# Side-chain changes in a nanobody against a Halapricum protein

The target was a halobacterial output domain-containing protein from Halapricum.

Target sequence: MSEDIEKHASGGDARPEGNFHEALQELLISAHENGIDVTGGWQIVPEGDTALAWDVEITQLARETTHQSPTTDRFPIDSILTAVASHEGVEKTELPPLQDSIDVESLETMFDDLADGQPGEVTFYYSGHRVTVYGDGRITVEG

Starting nanobody, numbered sequentially along the chain: DVQLQASGGGSVQAGGSLRLSCVASQNIFSKSRSGWYRQVPGSQRERVALIHQNIIAYAGSVEGRFTISRDNAKNSIYLQMNNLKPEDSAVYYCRAILRSDYWGQGTQVTVSS

Here is the predicted structure of the unmutated complex.
């Protein structure tokens, strides 16, 4: 009955592989939250009379955030802020003002020049990230 | 009066690369809205790549294949064209807009299949 649902909510998953994955995830997240740099090589040699030993390499994956702006002919400033905020994991109000980082009028002019007949892209740097705005409304944030 | 001189065109096979250069007679590219345009006979001139300050824009037809860059010390902008296709064949013109609208004389790019 519903007893199995409670068992799945804990780290005591009945499948050994699920337990390992979940424990590893929690360990990495906890270490990150405590300011520990887990990247690089780790040699694990257990004490005792076992012949087991491991060499573990941890690499942080690069992240890219993709956002779809609402369909419009106007340059999507709010969507840019939303995409960058999502990428940083913060609220839009925590970001530096866009106009402090870049000439917004110039962005709008160059975007309008491209939208005049064919899809294109505009790329700029904002809040430490490379932002690309495509003519079809897609926005990507890298960095 | 500012003069723009475009160069670097030529003939290549499809999949090849070329690098175009545009040299200005004065320091103009640091402040101007500049870039590359291309024209096939019988068609209107189309925008290829634009640069203004730290903002770069590309036409969708060249996305991921072409790269515009600027060297203010050499009063130059460049267009690196990779993975060229026959439809990229055109006369390529550099342009700079500041107080006036300046155009280079063009350089022919021909891509054979």
């Amino acid at each position: 009955m519903s007893e199995d649902i409670e068992k799945h909510a804990s780290g005591g998953d009945a499948r050994p592989e699920g337990n390992f994955h979940e424990a590893l995830q929690e360990l990495l997240i906890s270490a990150h939250e405590n300011g520990i740099d887990v990247t690089g090589g780790w040699q694990i040699v257990p004490e005792g009379d076992t012949a087991l030993a491991w060499d573990v390499e941890i690499t942080q994956l690069a992240r890219e955030t993709t956002h779809q702006s609402p369909t419009t002919d106007r340059f999507p400033i709010d969507s840019i802020l939303t995409a960058v905020a999502s990428h940083e994991g913060v609220e839009k109000t925590e970001l530096p003002p866009l106009q402090d980082s870049i000439d917004v009028e110039s962005l709008e002019t160059m975007f309008d020049d491209l939208a005049d007949g064919q899809p294109g892209e505009v790329t700029f740097y904002y809040s430490g990230h490379r932002v690309t705005v495509y003519g079809d409304g897609r926005i990507t944030v890298e960095g | 009066d500012v003069q723009l001189q475009a160069s670097g065109g030529g003939s290549v096979q499809a999949g090849g690369s070329l690098r175009l250069s545009c040299v200005a007679s004065q320091n103009i590219f640091s402040k101007s809205r500049s870039g590359w345009y291309r024209q096939v006979p019988g068609s209107q001139r189309e925008r290829v790549a634009l640069i203004h300050q730290n903002i770069i824009a590309y036409a969708g037809s060249v996305e991921g294949r072409f790269t515009i860059s600027r060297d203010n010390a050499k009063n130059s902008i460049y267009l690196q064209m990779n993975n060229l296709k026959p439809e990229d064949s055109a006369v390529y013109y550099c342009r700079a807009i500041l107080r006036s609208d300046y155009w280079g004389q063009g350089t022919q790019v021909t891509v054979s299949s």

All structures and outcomes described here were predicted by computation, and none was measured in the laboratory.

Step 1. Two changes were made in the binder's CDR2, alanine 57 to lysine and tyrosine 58 to aspartate. Ala57 had rested against the target's Leu114 and Val122, while Tyr58 lay against Glu121 and shared a backbone hydrogen bond with it. The modelled interface deteriorated sharply, and the starting design remained the current lead. No reliable binding pose emerged. A long, charged lysine probably suited the hydrophobic site poorly, and aspartate may have repelled Glu121, but the two effects could not be separated.

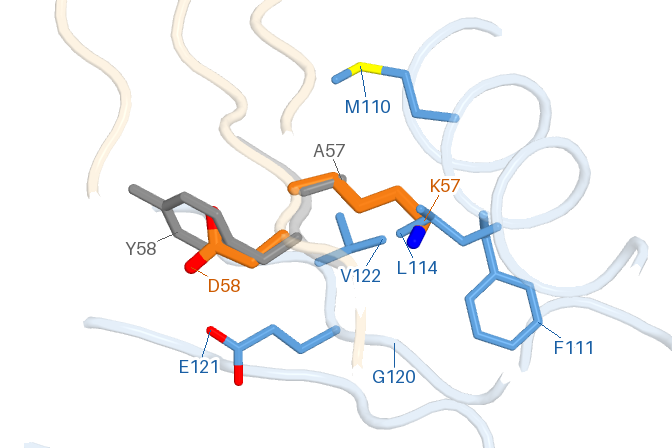
Alanine 57 to lysine and tyrosine 58 to aspartate, overlaid on the earlier pose near target Leu114, Glu121 and Val122, with old side chains gray, new ones orange and target residues blue. Here and below, any dashes link polar atoms that lie close in one sampled model; some don't hold up in repeat predictions, and the text doesn't count them.

Step 2. In CDR2, isoleucine 51, which only grazed the target's helical Met110, was changed to glutamine. The modelled interface improved, and this variant became the current lead. Gln51 touched Met110 just as lightly, but the binder's Arg33 now packed against that methionine. The benefit may therefore have been indirect, arising from how neighboring side chains settled.

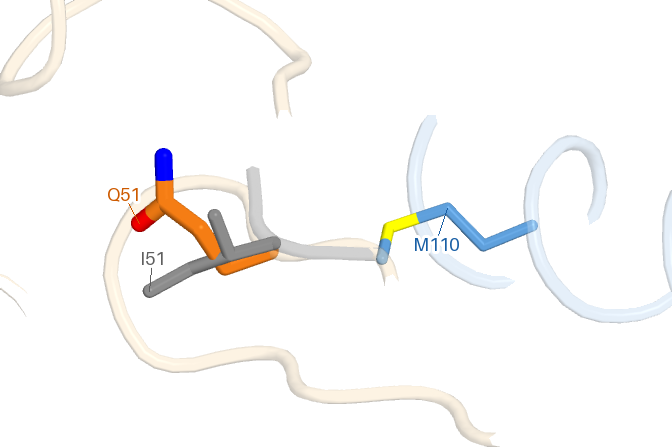
Isoleucine 51 to glutamine, beside target Met110.

Step 3. The next change was arginine 33 to leucine, in CDR1, where the arginine had been leaning on the target's Met110. A large deterioration of the modelled interface followed, and the change was dropped. The binder could no longer be placed with confidence. Although leucine is usually a good partner for methionine, this position may have needed a longer side chain or a polar tip.

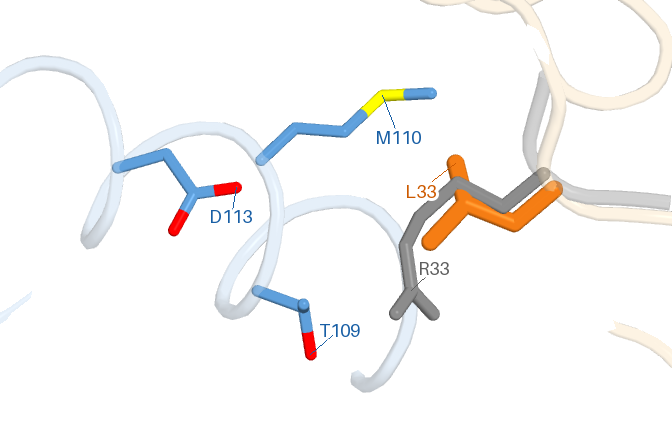
Arginine 33 to leucine, with target Thr109, Met110 and Asp113.

Step 4. Glutamine 51 to isoleucine was combined with alanine 57 to glycine. Gln51 had brushed the target's Met110, and Ala57 had packed against Leu114 and Val122. The modelled interface deteriorated, so neither change was kept. Gly57 made only faint contacts, the binder's Leu50 gained contact with Leu114, and its Arg33 left Met110. Undoing step 2 was a plausible cause, though the missing methyl group at 57 could also have contributed.

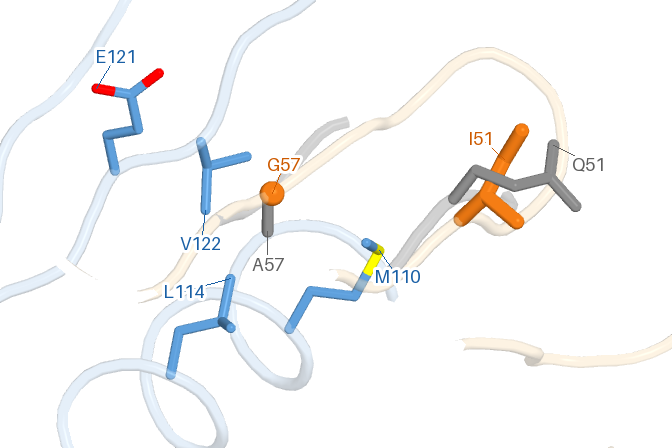
Glutamine 51 to isoleucine and alanine 57 to glycine, with target Met110, Leu114, Glu121 and Val122.

Step 5. Isoleucine 56 of CDR2, whose backbone was hydrogen-bonded to that of Thr123 in a target strand, was changed to leucine. The modelled interface was essentially unchanged, and the current lead stood. Leu56 kept the same bond, as might be expected of a contact made by main-chain atoms.

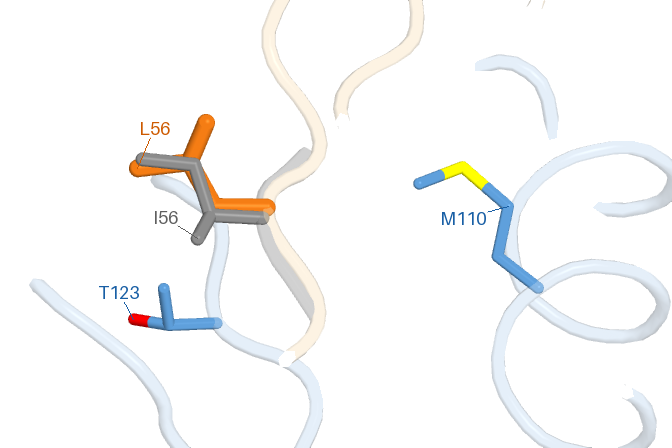
Isoleucine 56 to leucine, near target Met110 and Thr123.

Step 6. Alanine 57 to glycine was paired with arginine 99 to glycine in CDR3. Ala57 had sat against the target's Leu114 and Val122, whereas Arg99 had no lasting contact. The modelled interface held about level, and the pair was not adopted. Gly57 touched the target only lightly and the binder's Arg33 lost Met110, but its Leu50 now packed on both Met110 and Leu114, perhaps in compensation. This pointed to position 51 as the likelier source of the loss in step 4.

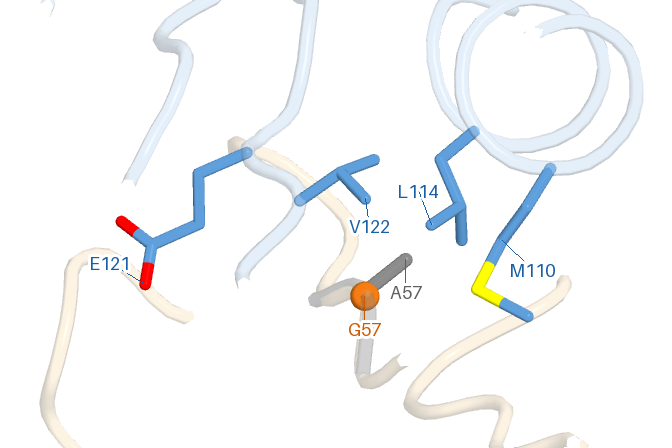
Alanine 57 to glycine, with target Met110, Leu114, Glu121 and Val122.

Step 7. Two CDR2 neighbors were changed, asparagine 54 to leucine and isoleucine 55 to valine. Asn54 had skimmed the target's Ser101, Ile102 and the strand from Thr123 to Tyr125; Ile55 had nestled against Ile102, Ser106, Leu107 and Met110. The modelled interface deteriorated severely, and both changes were discarded. No dependable pose was found. Valine may have underfilled the largely hydrophobic patch, or the loop may have needed asparagine, which often supports tight turns.

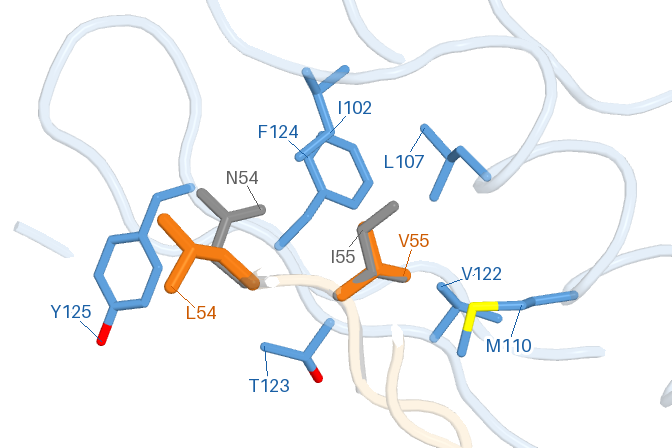
Asparagine 54 to leucine and isoleucine 55 to valine, overlaid on the earlier pose near target Ile102, Leu107, Met110 and Phe124.

Step 8. Arginine 99 to glycine was tried alone, at a CDR3 position with no persistent target contact. It made no appreciable difference to the modelled interface and was not retained. Gly99 likewise stayed clear of the target. With this change neutral, the glycine at 57 in step 6 appeared roughly neutral too.

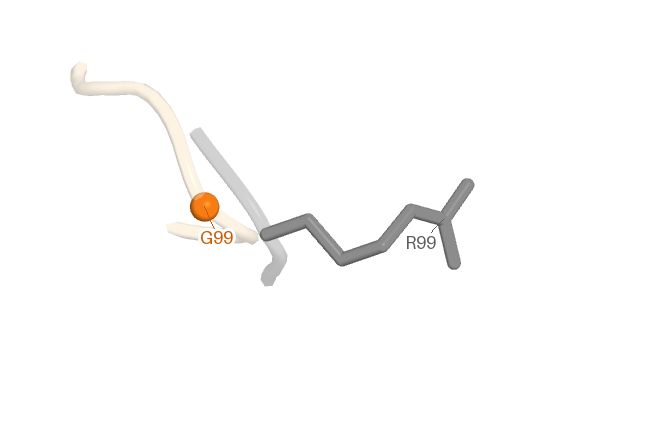
Arginine 99 to glycine, with no target residue close enough to be drawn.

Step 9. This step changed leucine 50 to phenylalanine and isoleucine 56 to lysine, both in CDR2. Leu50 had lightly touched the target's Met110 and Asp113, and Ile56 had formed the backbone bond to Thr123. The modelled interface deteriorated, leaving the current lead in place. Lys56 kept that bond and added packing on Thr123, but Phe50 only grazed Met110, and the binder lost the contacts of Arg33 with Met110 and Ala57 with Val122. The bulky ring may have disturbed its neighbors, although neither change was tested alone.

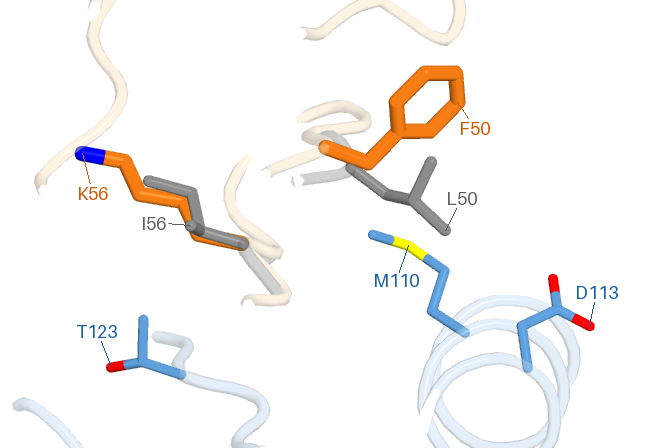
Leucine 50 to phenylalanine and isoleucine 56 to lysine, with target Met110, Asp113 and Thr123.

Step 10. Arginine 33 to leucine was combined with isoleucine 56 to lysine. The original residues had packed on the target's Met110 and bonded to the Thr123 backbone, respectively. The modelled interface deteriorated greatly, and the variant was set aside. It had no trustworthy pose. Leu33 alone had done the same in step 3, so little could be learned about the lysine.

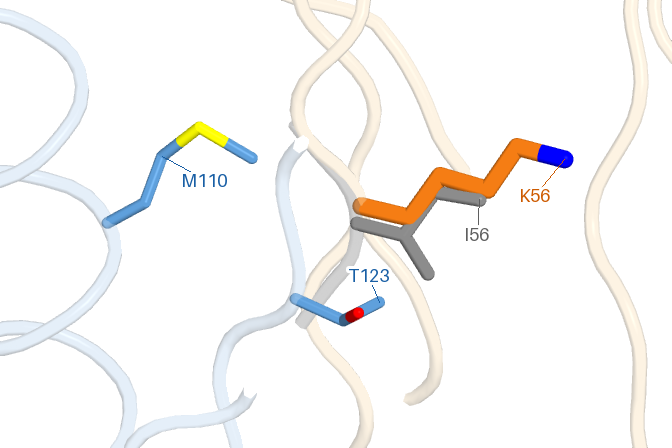
Isoleucine 56 to lysine, near target Met110 and Thr123.

Step 11. Arginine 33 to tyrosine was made together with alanine 57 to glycine. Arg33 had contacted the target's Met110, and Ala57 its Leu114 and Val122. The modelled interface improved greatly, and both changes entered the current lead. Tyr33 packed against Thr109 and Met110 and formed a hydrogen bond to Asp113. Gly57 made only slight contact, while the binder's Leu50 settled on Met110 and Leu114 and its Ser61 gained a backbone hydrogen bond to Gln118. Because Gly57 had seemed neutral earlier, the gain probably came mainly from tyrosine, which offered the helix both a broad ring and a hydroxyl.

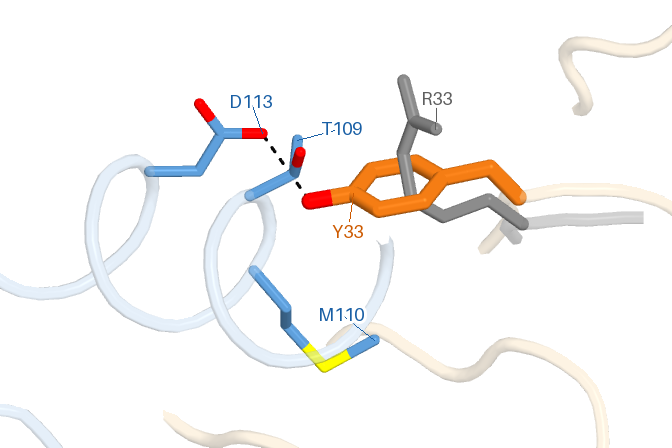
Arginine 33 to tyrosine, with target Thr109, Met110 and Asp113.

Step 12. The changes were glutamine 51 to isoleucine and glycine 57 to leucine. Both old residues had skirted the target's Met110, and Gly57 also lay near Leu114, Glu121 and Val122. The modelled interface suffered a large deterioration, and the current lead was kept. No convincing pose remained. Ile51 had been less favorable before without abolishing the pose, so crowding at 57 seemed likely, consistent with the lysine variant in step 1.

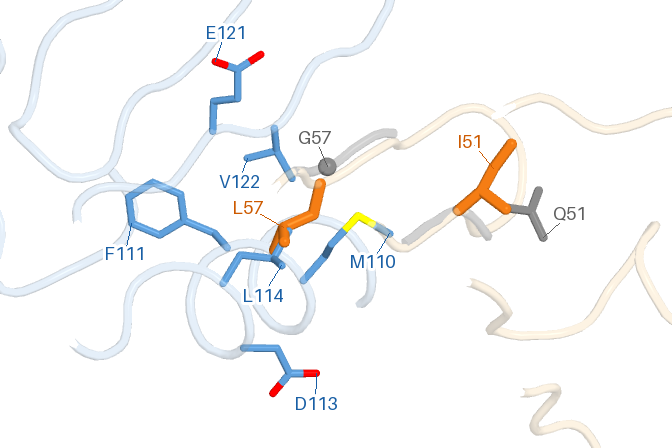
Glutamine 51 to isoleucine and glycine 57 to leucine, overlaid on the earlier pose near target Met110, Leu114, Glu121 and Val122.

Step 13. The binder's tyrosine 33, which lay on the target's Thr109 and Met110 and bonded to Asp113, was changed to leucine. The modelled interface deteriorated steeply, so Tyr33 stayed. As in the earlier Leu33 variants, the binder had no well-defined placement. Leucine lacked both the reach and the hydrogen-bonding ability that tyrosine and arginine shared, and either could have mattered.

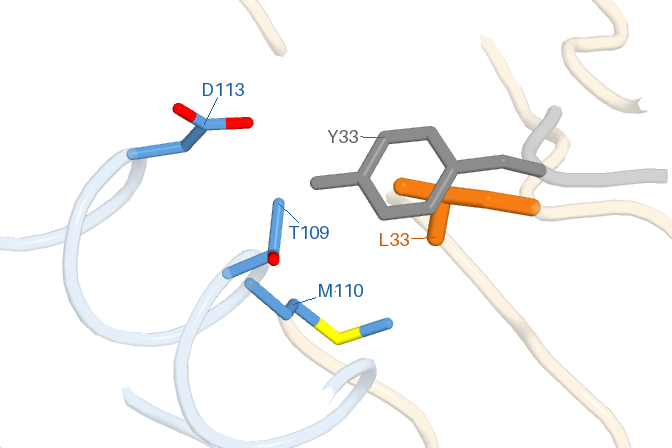
Tyrosine 33 to leucine, with target Thr109, Met110 and Asp113.

Step 14. In CDR2, isoleucine 56 to arginine was paired with alanine 59 to valine. Ile56 had held the backbone bond to the target's Thr123, and Ala59 had just reached Leu114 and Gly120. The modelled interface neither improved nor deteriorated noticeably, and the changes were not carried forward. Arg56 kept the bond and also packed on Thr123, and Val59 added a faint touch on Asp116, but the binder's Gly60 lost its backbone bond to Pro119. Small gains and losses may have cancelled.

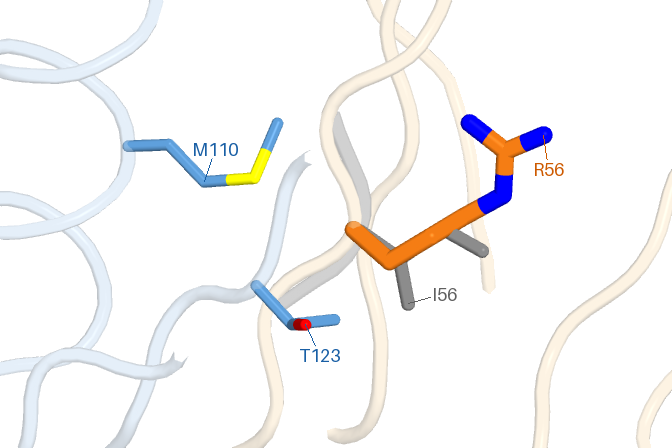
Isoleucine 56 to arginine, near target Met110 and Thr123.

Step 15. Tyrosine 33 to phenylalanine removed only the hydroxyl from the residue that packed on the target's Thr109 and Met110 and bonded to Asp113. The modelled interface deteriorated drastically, and tyrosine was again retained. The variant yielded no credible pose. A ring alone was evidently insufficient, which suggested that a hydrogen-bond donor near Asp113 was important, a capacity arginine had also possessed.

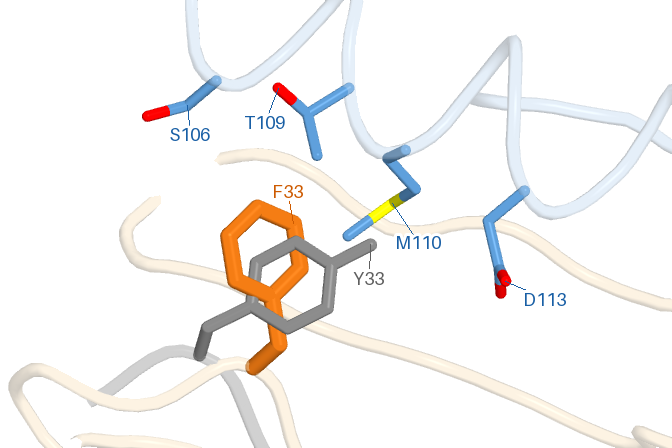
Tyrosine 33 to phenylalanine, with target Ser106, Thr109, Met110 and Asp113.

Step 16. Leucine 50 to arginine was tried with isoleucine 56 to valine. Leu50 had been covering the target's Met110 and Leu114, and Ile56 bonding to the Thr123 backbone. The result was a major deterioration of the modelled interface, and both changes were rejected. The pose became uncertain. Putting a charge against two hydrophobic side chains seemed the likelier cause, although the conservative change at 56 could not be excluded.

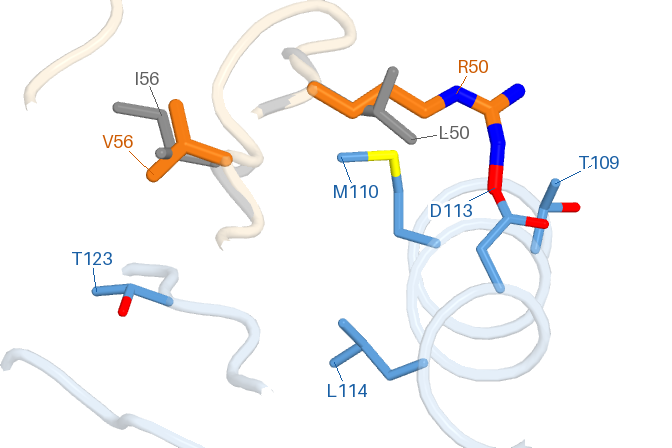
Leucine 50 to arginine and isoleucine 56 to valine, with target Met110, Asp113, Leu114 and Thr123.

Step 17. Isoleucine 56 to serine was combined with tyrosine 58 to arginine. The old residues had made backbone bonds to the target's Thr123 and Glu121, respectively, with Tyr58 also packing on Glu121. The modelled interface improved, making this variant the current lead. All those contacts survived, and Arg58 added a salt bridge to Glu121. The binder's Asn54 gained a hydrogen bond to the Ser101 backbone, while its framework Arg47 lost a salt bridge to Asp113. Charge pairing with Glu121 was an attractive explanation, but the serine's share was unknown.

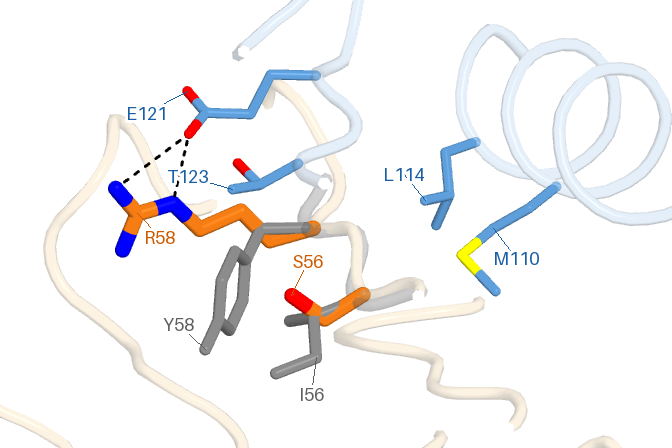
Isoleucine 56 to serine and tyrosine 58 to arginine, with target Met110, Leu114, Glu121 and Thr123.

Step 18. The binder's serine 56, joined through its backbone to the target's Thr123, was changed to asparagine. The modelled interface deteriorated markedly, and Ser56 was kept. Asn56 still made the backbone bond, so the contacts did not explain the loss. Asparagine's weak preference for strand conformations was one possibility.

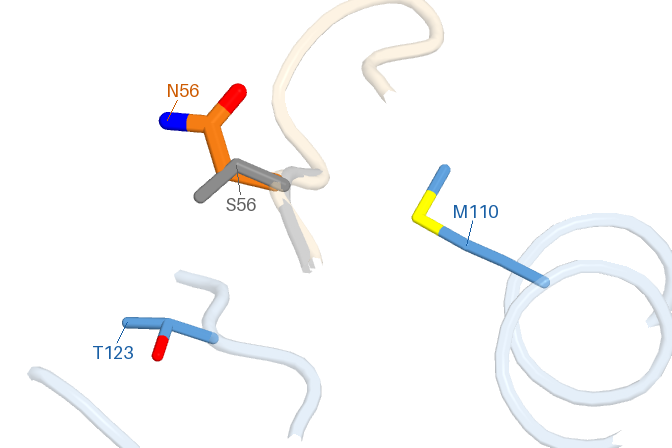
Serine 56 to asparagine, near target Met110 and Thr123.

The best design overall came from step 17, with a confidently predicted interface much improved over the start. It carried five changes: Tyr33, Gln51, Ser56, Gly57 and Arg58.

Final sequence: DVQLQASGGGSVQAGGSLRLSCVASQNIFSKSYSGWYRQVPGSQRERVALQHQNISGRAGSVEGRFTISRDNAKNSIYLQMNNLKPEDSAVYYCRAILRSDYWGQGTQVTVSS

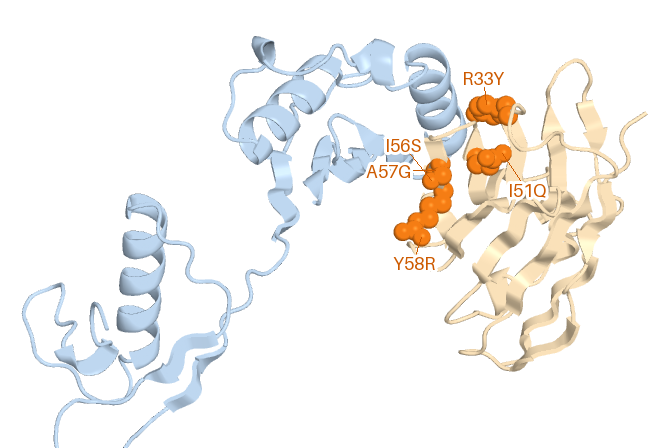
The whole final complex, with the target pale blue, the binder pale orange and the side chains that differ from the start as orange spheres.

The predictions favored a binder that engaged both the target's helix around Met110 and its strand from Glu121 to Thr123, mostly through CDR2 and one CDR1 residue. On the helix, they favored tyrosine at binder position 33, covering Thr109 and Met110 while bonding to Asp113. The binder's aliphatic Leu50 and Ile55 covered Leu107, Met110 and Leu114 between them. Its polar His52 and Asn54 bonded to Ser106 and the Ser101 backbone, and its Arg47 rested on Asp113. Glutamine was preferred to isoleucine at 51, apparently for indirect reasons.

Along the strand, the predictions favored backbone hydrogen bonds from binder positions 56 and 58, with a small glycine or alanine between them. Serine at 56 and arginine at 58, opposite the acidic Glu121, made the best pair tried.

The clearest choices to avoid in these models were leucine or phenylalanine at 33 and asparagine at 56. Evidence from paired changes also argued, less firmly, against phenylalanine or arginine at 50, large side chains at 57, aspartate at 58, and leucine at 54 combined with valine at 55.